The target is a nucleotidyltransferase domain-containing protein from Phaeodactylibacter sp.

Target sequence: MVTQQTAIKTAKEFVTAIRAKGFNLNKAIVFGSFVRDEQRQWSDIDLALVADEFIGVGYFDSRFFIDIKISDKKYTPIETHTFPTEYFETGDPFIEEIKKTGIEL

Starting minibinder sequence: DEEIRKKGLKEILNILKKKLKKLSSSETAEKLEKIIDSFIELIDSDDEDDEEFEKLLEELEEIEEKSDDEKVEAIIDALIELIREFMRR

Predicted complex (target, then binder):
């Protein structure tokens, strides 16, 4: 079972591991059903990751953290959403929702 | 850009292969490496036949069902997601 408290803890551990490798995440934000307390038993953990090195192409951006994501099965429910820092500062409605409803880690 | 997208996917797949080699030299690891190689070849194919991708997914699901190694299962889960995401393009 994945609860909101467990989801946030797991996401924090994941982000901490990314930063421990020396990768500069400007922001990491948990959002979606877990934040709104709408979670189901096997809901994904939606995690926005913001960095200067990201180009906004998921396959490309994932190469910076996929080794960590596969290092432990507890990270399997994490669904990553990557944003270049500059793009994250735009008025895109999806980004606005993340900023409005998310929990920054 | 589709070229950047394919390049990124191949880089991810090579990272998974490297991790598999560190975890195990077992028959399971060899099967998973062959599946990764097949997926890489399909990425470059002009033939967008979903049947070949679904065959890879079936093999992955069978291996995961029989697996008792959580690290191997995490790699299988990542592969399944990558294949399904690529099929939706």
């Amino acid at each position: 079972m994945v609860t909101q408290q467990t989801a946030i803890k797991t996401a924090k551990e994941f982000v901490t591991a990314i930063r421990a490798k020396g990768f500069n995440l400007n922001k990491a934000i948990v959002f979606g059903s877990f934040v709104r307390d709408e979670q189901r038993q096997w809901s994904d953990i939606d995690l926005a990751l913001v960095a200067d090195e990201f180009i906004g192409v998921g396959y490309f951006d994932s190469r910076f953290f996929i080794d960590i994501k596969i290092s432990d099965k507890k990270y399997t429910p994490i669904e990553t959403h990557t944003f270049p820092t500059e793009y994250f500062e735009t008025g895109d409605p999806f980004i606005e929702e993340i900023k409005k409803t998310g929990i920054e880690l | 850009d589709e070229e950047i997208r394919k390049k990124g996917l191949k880089e991810i797949l090579n990272i998974l292969k490297k991790k598999l080699k560190k975890l195990s030299s077992s028959e399971t690891a060899e099967k998973l490496e062959k599946i990764i190689d097949s997926f890489i070849e399909l990425i470059d194919s002009d033939d967008e036949d979903d049947e070949e991708f679904e065959k890879l997914l079936e093999e992955l699901e069978e291996i995961e069902e029989k697996s008792d190694d959580e690290k191997v299962e995490a790699i299988i889960d990542a592969l399944i997601e990558l294949i399904r995401e690529f099929m939706r393009r």

Every structure and binding outcome described here is computed, not measured.

The first candidate carries Ala74Phe, in binder helix 4, where alanine rests against target Ile70. The prediction is a large regression from the starting design, which remains the current lead. No reliable binding arrangement emerges, suggesting that this spot has too little room for an aromatic ring.

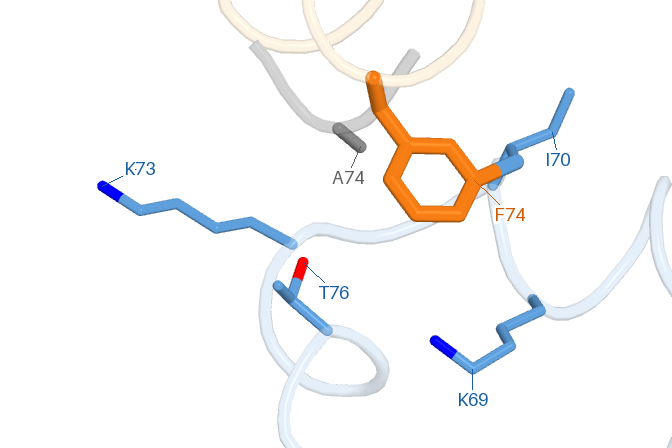
Ala74Phe, with the old side chain gray, the new one orange, and target Lys69, Ile70, Lys73 and Thr76 blue. Only one of the repeated predictions is pictured each time, with dashes for its possible hydrogen bonds; some don't hold up in repeat predictions, and the text doesn't count them.

Gly8Glu/Leu82Ala alters a helix 1 glycine that grazes target Tyr59 and Phe60, and a helix 4 leucine that contacts Tyr59 and hydrogen-bonds to it through the binder backbone. The predicted effect is much weaker binding. The binder cannot be placed with confidence. Crowding by glutamate or loss of leucine's nonpolar bulk could each be responsible.

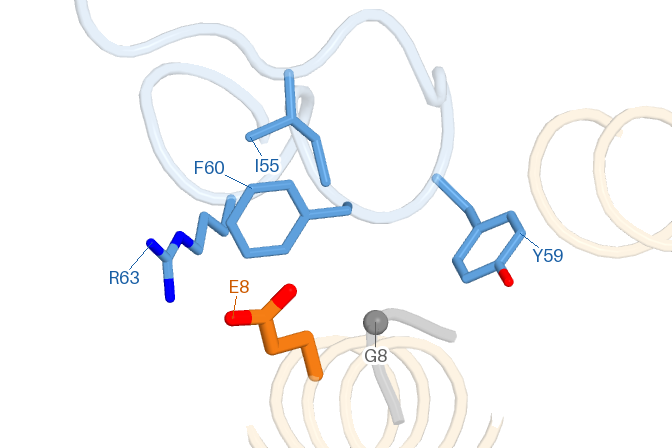
Gly8Glu beside target Ile55, Tyr59, Phe60 and Arg63.

Ala74Ser/Phe86Tyr changes the alanine against target Ile70 and a helix 4 phenylalanine whose backbone hydrogen-bonds to target Tyr59. This binder likely ranks above the current lead, and it takes over. Ser74 keeps the Ile70 contact, Tyr86 lies against Tyr59, and binder Glu85 and Arg89 also engage that tyrosine. Fuller enclosure of Tyr59 may explain the gain, though neither change can be credited alone.

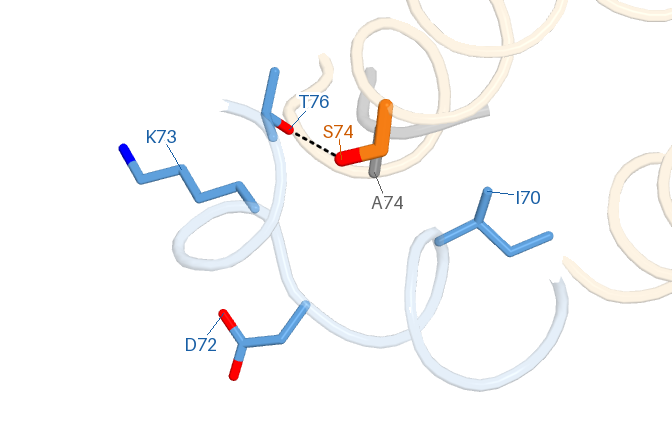
Ala74Ser near target Ile70, Asp72, Lys73 and Thr76.

Glu70Arg reverses the charge of a helix 4 residue that forms a salt bridge with target Lys73. The computed result is a severe step back from the current lead. No dependable complex is found, plausibly because an attraction to the lysine becomes a repulsion.

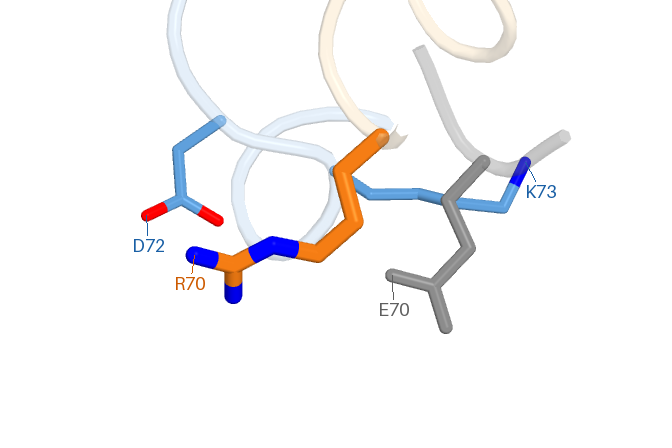
Glu70Arg with target Asp72 and Lys73.

Glu81Gln replaces a helix 4 glutamate lying close to target Glu79. Binding is expected to strengthen, and the candidate becomes the current lead. Glutamine only brushes Glu79, while binder Asp77 gains a salt bridge to target Lys69. The neutral amide probably relieves repulsion between the acids while preserving the side chain's shape.

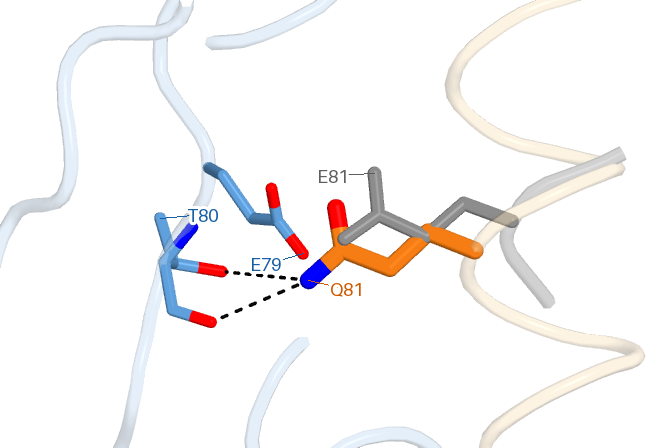
Glu81Gln beside target Glu79 and Thr80.

Glu73Leu changes a helix 4 residue in marginal contact with target Thr76. With it, the binder likely ranks below the current lead. Leucine finds no lasting partner on the target, so the change may expose a nonpolar group while giving up a useful negative charge.

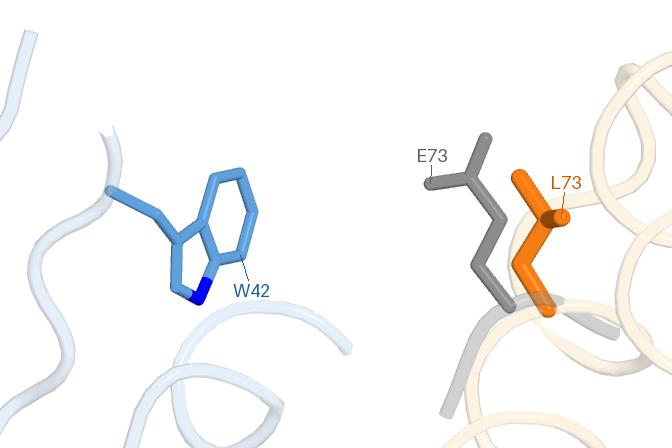
Glu73Leu with target Trp42.

Ile4Glu/Arg5Gln/Glu70Asp spans helices 1 and 4. Binder Ile4 touches target Phe60, Arg5 lies across target Ile55, Tyr59 and Phe60, and Glu70 pairs with target Lys73. The prediction is an improvement, and all three changes enter the current lead. Glu4 still meets Phe60, Gln5 contacts target Ile55, Val57 and Phe60, and Asp70 keeps the salt bridge. Such similar contacts do not readily explain the gain or show which change matters.

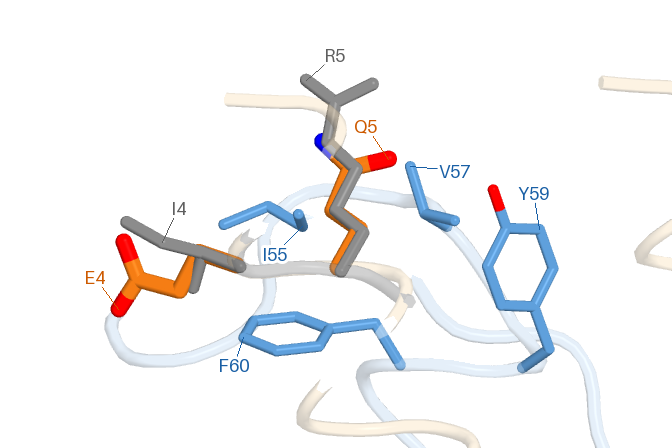
Ile4Glu/Arg5Gln near target Ile55, Val57, Tyr59 and Phe60.

Glu85Met replaces a helix 4 glutamate that covers target Gly58 and Tyr59 and hydrogen-bonds to the tyrosine's backbone. Binding is predicted to become neither stronger nor weaker, so glutamate stays. Methionine covers the same residues without that bond, while binder Gln81 gains one to the backbone of target Ile78. The losses and gains may cancel.

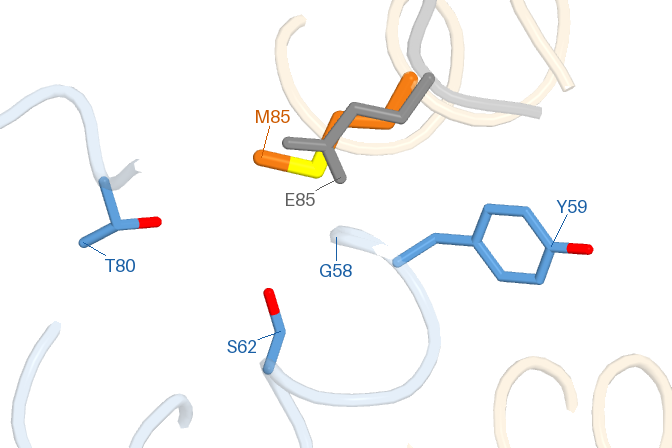
Glu85Met beside target Gly58, Tyr59, Ser62 and Thr80.

Gln5Met/Lys19Gln/Arg89Ile alters the glutamine on target Ile55, Val57 and Phe60, a helix 1 lysine on target Ile70, and the terminal arginine on target Tyr59. This binder likely ranks far below the current lead. All those contacts persist, and binder Lys71 adds a hydrogen bond to the Ile70 backbone, so the contacts leave the decline unexplained.

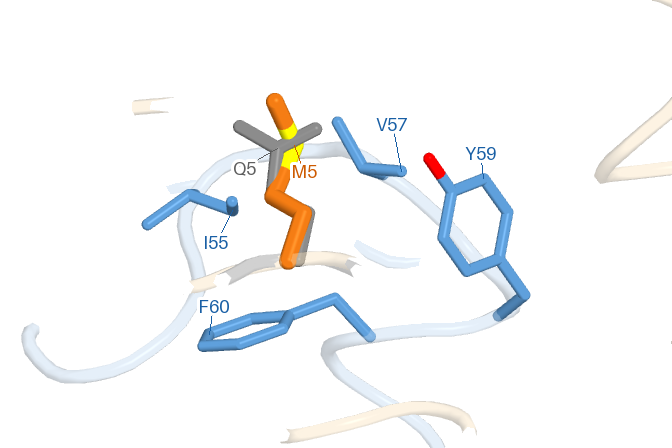
Gln5Met with target Ile55, Val57, Tyr59 and Phe60.

Ile15Tyr enlarges a helix 1 residue that leans on target Ile66. The modelled outcome is an advance, making this the current lead. Tyrosine retains Ile66 and extends to target Asp67. A ring with a polar tip plausibly suits this boundary between nonpolar and charged surface.

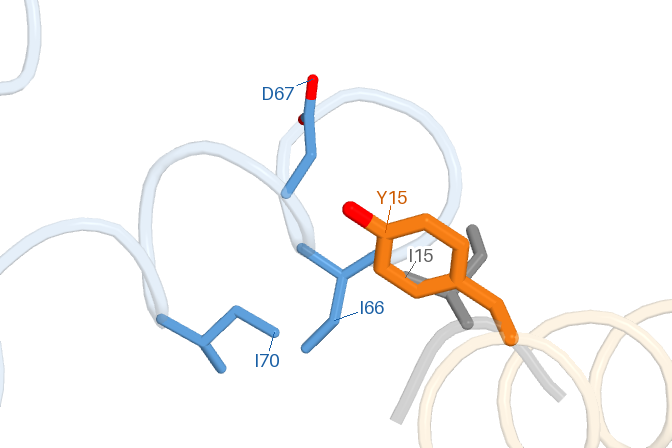
Ile15Tyr beside target Ile66, Asp67 and Ile70.

Glu65Lys reverses a charge in binder helix 3, at a position with no consistent target contact. Predicted binding is about the same, and the change is not kept. Lysine also finds no partner, so the site is probably too remote to matter much.

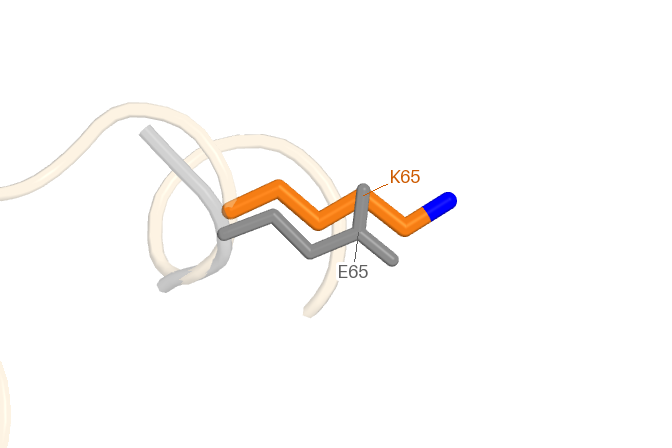
Glu65Lys, with no target residue near enough to draw.

Leu16Tyr replaces a helix 1 leucine seated against target Ile70. With it, the binder likely falls far below the current lead. No convincing bound position emerges. Unlike its neighbour at position 15, this side chain may be too enclosed to accommodate a ring and hydroxyl.

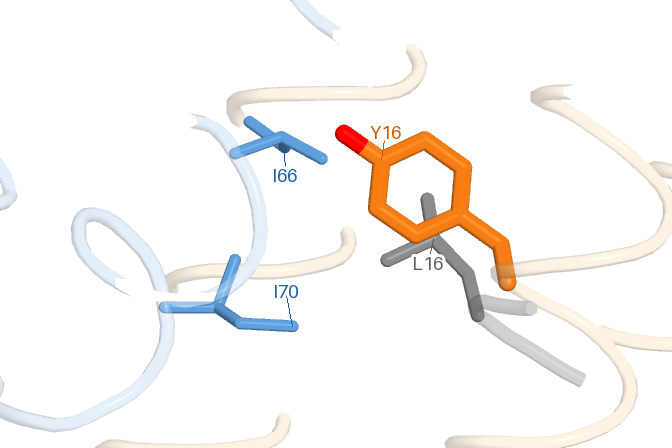
Leu16Tyr near target Ile66 and Ile70.

Lys17Ile/Asp77Ser/Glu85Met changes a helix 1 lysine without a regular target partner, the aspartate that pairs with target Lys69 and touches Thr76, and the glutamate on target Gly58 and Tyr59. The prediction is essentially no change, and the current lead stands. Ile17 stays out of the interface, Ser77 only skims Thr76, and Met85 keeps the packing without the hydrogen bond. New nonpolar contacts, including binder Leu16 with target Ile66, may offset the lost polar ones.

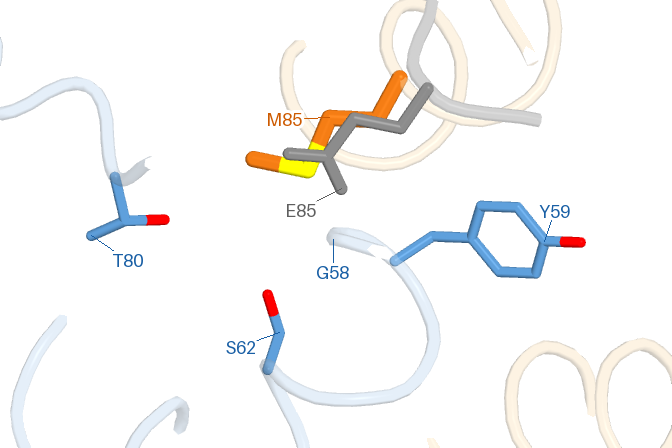
Glu85Met with target Gly58, Tyr59, Ser62 and Thr80.

Gln5Trp puts a large aromatic group where binder glutamine now touches target Ile55 and Phe60. The expected effect is neither tighter nor looser binding, so glutamine remains. Tryptophan reaches target Val57 and Tyr59 as well, which suggests that covering more of this patch adds little.

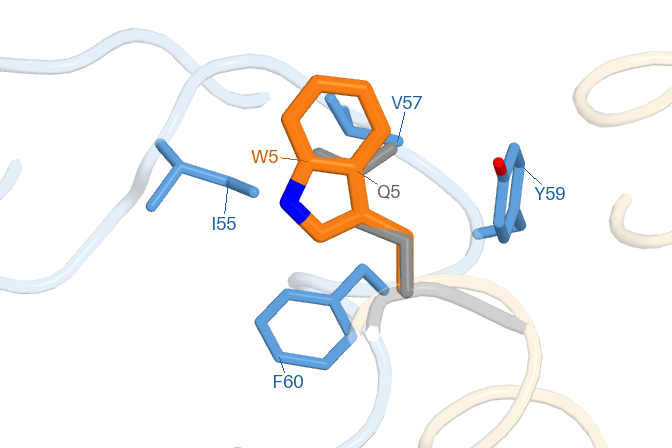
Gln5Trp beside target Ile55, Val57, Tyr59 and Phe60.

Lys6Glu/Ile12Thr alters helix 1 at a lysine that makes no sustained target contact and an isoleucine resting on target Ser62, Arg63 and Ile66. The binder likely ranks alongside the current lead, which is retained. Glu6 has no partner and Thr12 keeps only Ile66, so isoleucine's wider reach appears dispensable, at least in this pairing.

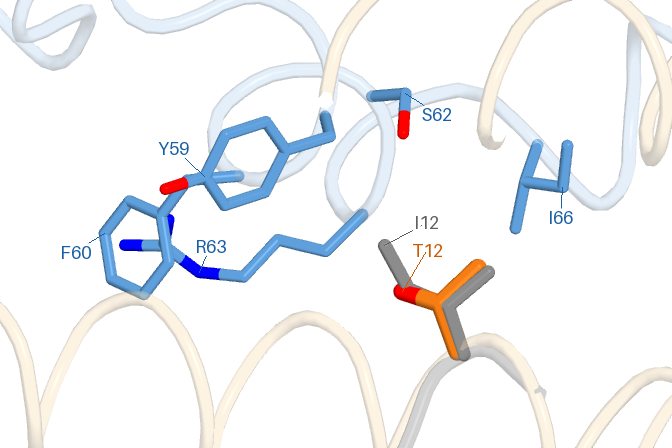
Ile12Thr near target Tyr59, Phe60, Ser62, Arg63 and Ile66.

Leu16Asn/Glu85Asp/Arg89Lys changes the leucine on target Ile70, the glutamate on target Gly58 and Tyr59, and an arginine now just grazing Tyr59. The computed outcome is a large regression, with no trustworthy placement of the binder. Putting polar asparagine against Ile70 is a plausible cause, given the sensitivity seen with Leu16Tyr, but the other changes may contribute.

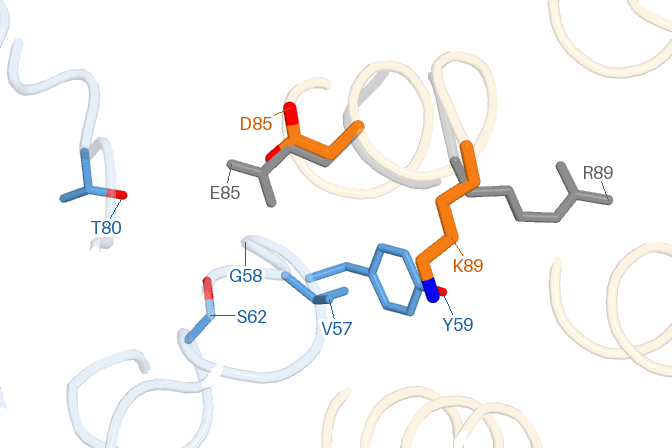
Glu85Asp/Arg89Lys overlaid on the earlier design's pose, with target Val57, Gly58, Tyr59, Ser62 and Thr80.

Glu4Gln/Asp77Phe removes two binder acids, one lightly touching target Phe60 and the other engaging target Lys69 and Thr76. Binding is expected to stay about level, and neither change is adopted. Gln4 remains peripheral, while Phe77 lies against Thr76 without the salt bridge. The ring's packing may compensate, or the bridge may contribute little.

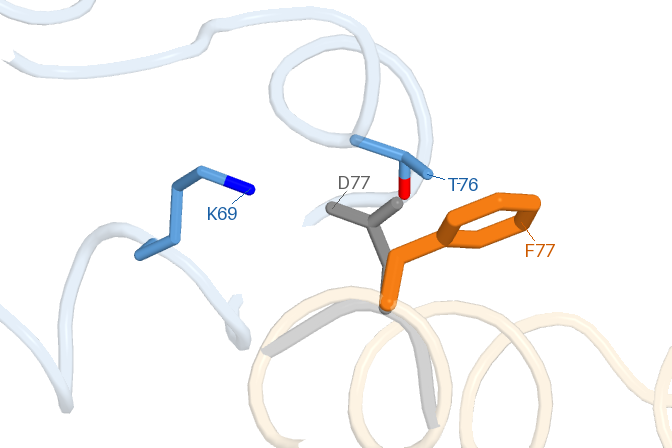
Asp77Phe beside target Lys69 and Thr76.

Ile75Tyr enlarges a helix 4 residue at the fringe of target Ile70. This binder likely ranks level with the current lead and does not replace it. Tyrosine meets Ile70 more fully, but binder Ser74 trades its packing there and its hydrogen bond to target Thr76 for a bond to the Ile70 backbone. The exchange appears roughly even.

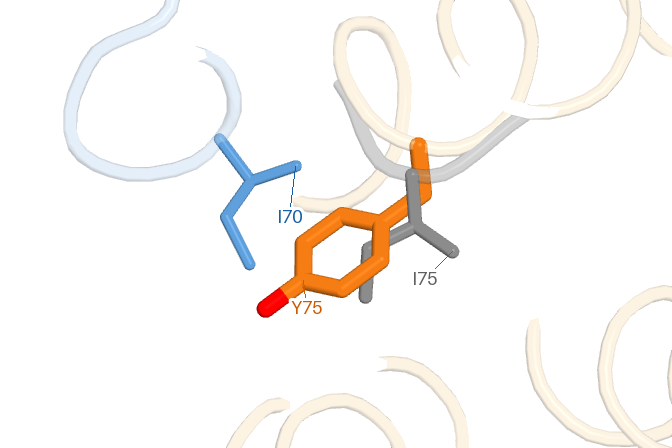
Ile75Tyr with target Ile70.

Asp77Ser, on its own, replaces the binder aspartate that pairs with target Lys69 and rests on Thr76. The prediction is no appreciable change, so aspartate stays. Serine hydrogen-bonds to the Thr76 backbone, and binder Gln81 settles against target Glu79. Together with the earlier changes at position 77, this suggests that the salt bridge is replaceable.

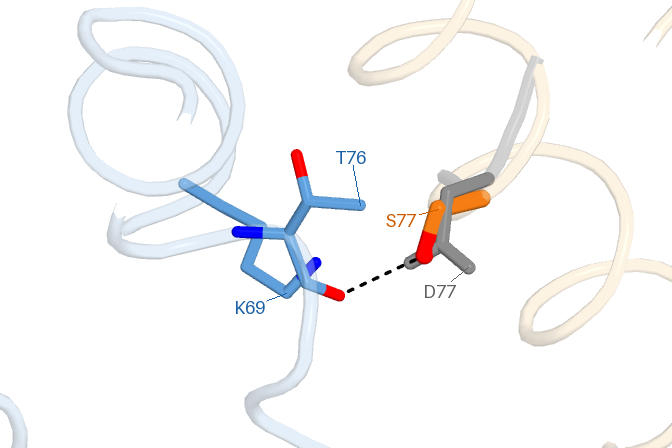
Asp77Ser near target Lys69 and Thr76.

The best design overall is the lead established by Ile15Tyr. It carries Ile4Glu/Arg5Gln/Ile15Tyr/Glu70Asp/Ala74Ser/Glu81Gln/Phe86Tyr, has a confidently modelled interface, and is predicted to bind far better than the starting design.

Final sequence: DEEEQKKGLKEILNYLKKKLKKLSSSETAEKLEKIIDSFIELIDSDDEDDEEFEKLLEELEEIEEKSDDDKVESIIDALIQLIREYMRR

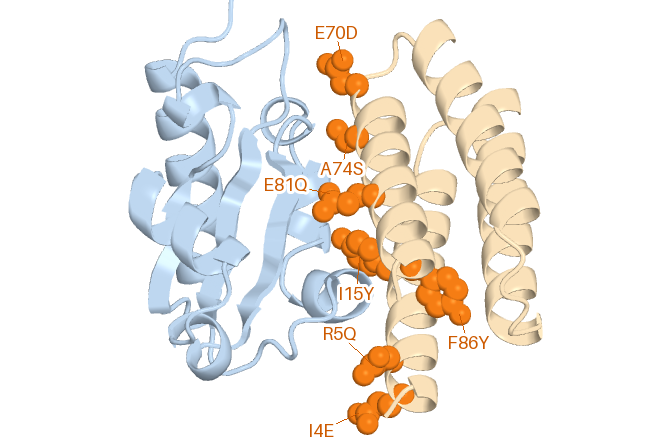
The final complex, with the target pale blue, the binder pale orange, and side chains that differ from the start as orange spheres.

The predictions favor a binder whose helices 1 and 4 cover two largely nonpolar target patches, one around Tyr59 and Phe60 and the other around Ile66 and Ile70. At the first, binder Leu9, Leu82, Glu85 and Tyr86 surround the target tyrosine, with Gln5 alongside. Methionine serves about as well at position 85, as does tryptophan at 5. At the second, the preferred binder residues are leucine at 16, a small side chain at 74, and tyrosine at 15 reaching toward target Asp67, supported by Ile12 and Lys19.

Around these patches, the predictions favor an acid at binder position 70 facing target Lys73, a neutral amide at 81 near target Glu79 and Thr80, and glutamate over leucine at 73. Binder positions 65, 75 and 77 tolerate the substitutions tried. The changes to avoid are bulky rings at 16 or 74 and a positive charge at 70. Gly8Glu/Leu82Ala, Gln5Met/Lys19Gln/Arg89Ile and Leu16Asn/Glu85Asp/Arg89Lys are also strongly disfavored in the predictions, although their individual changes remain untested alone.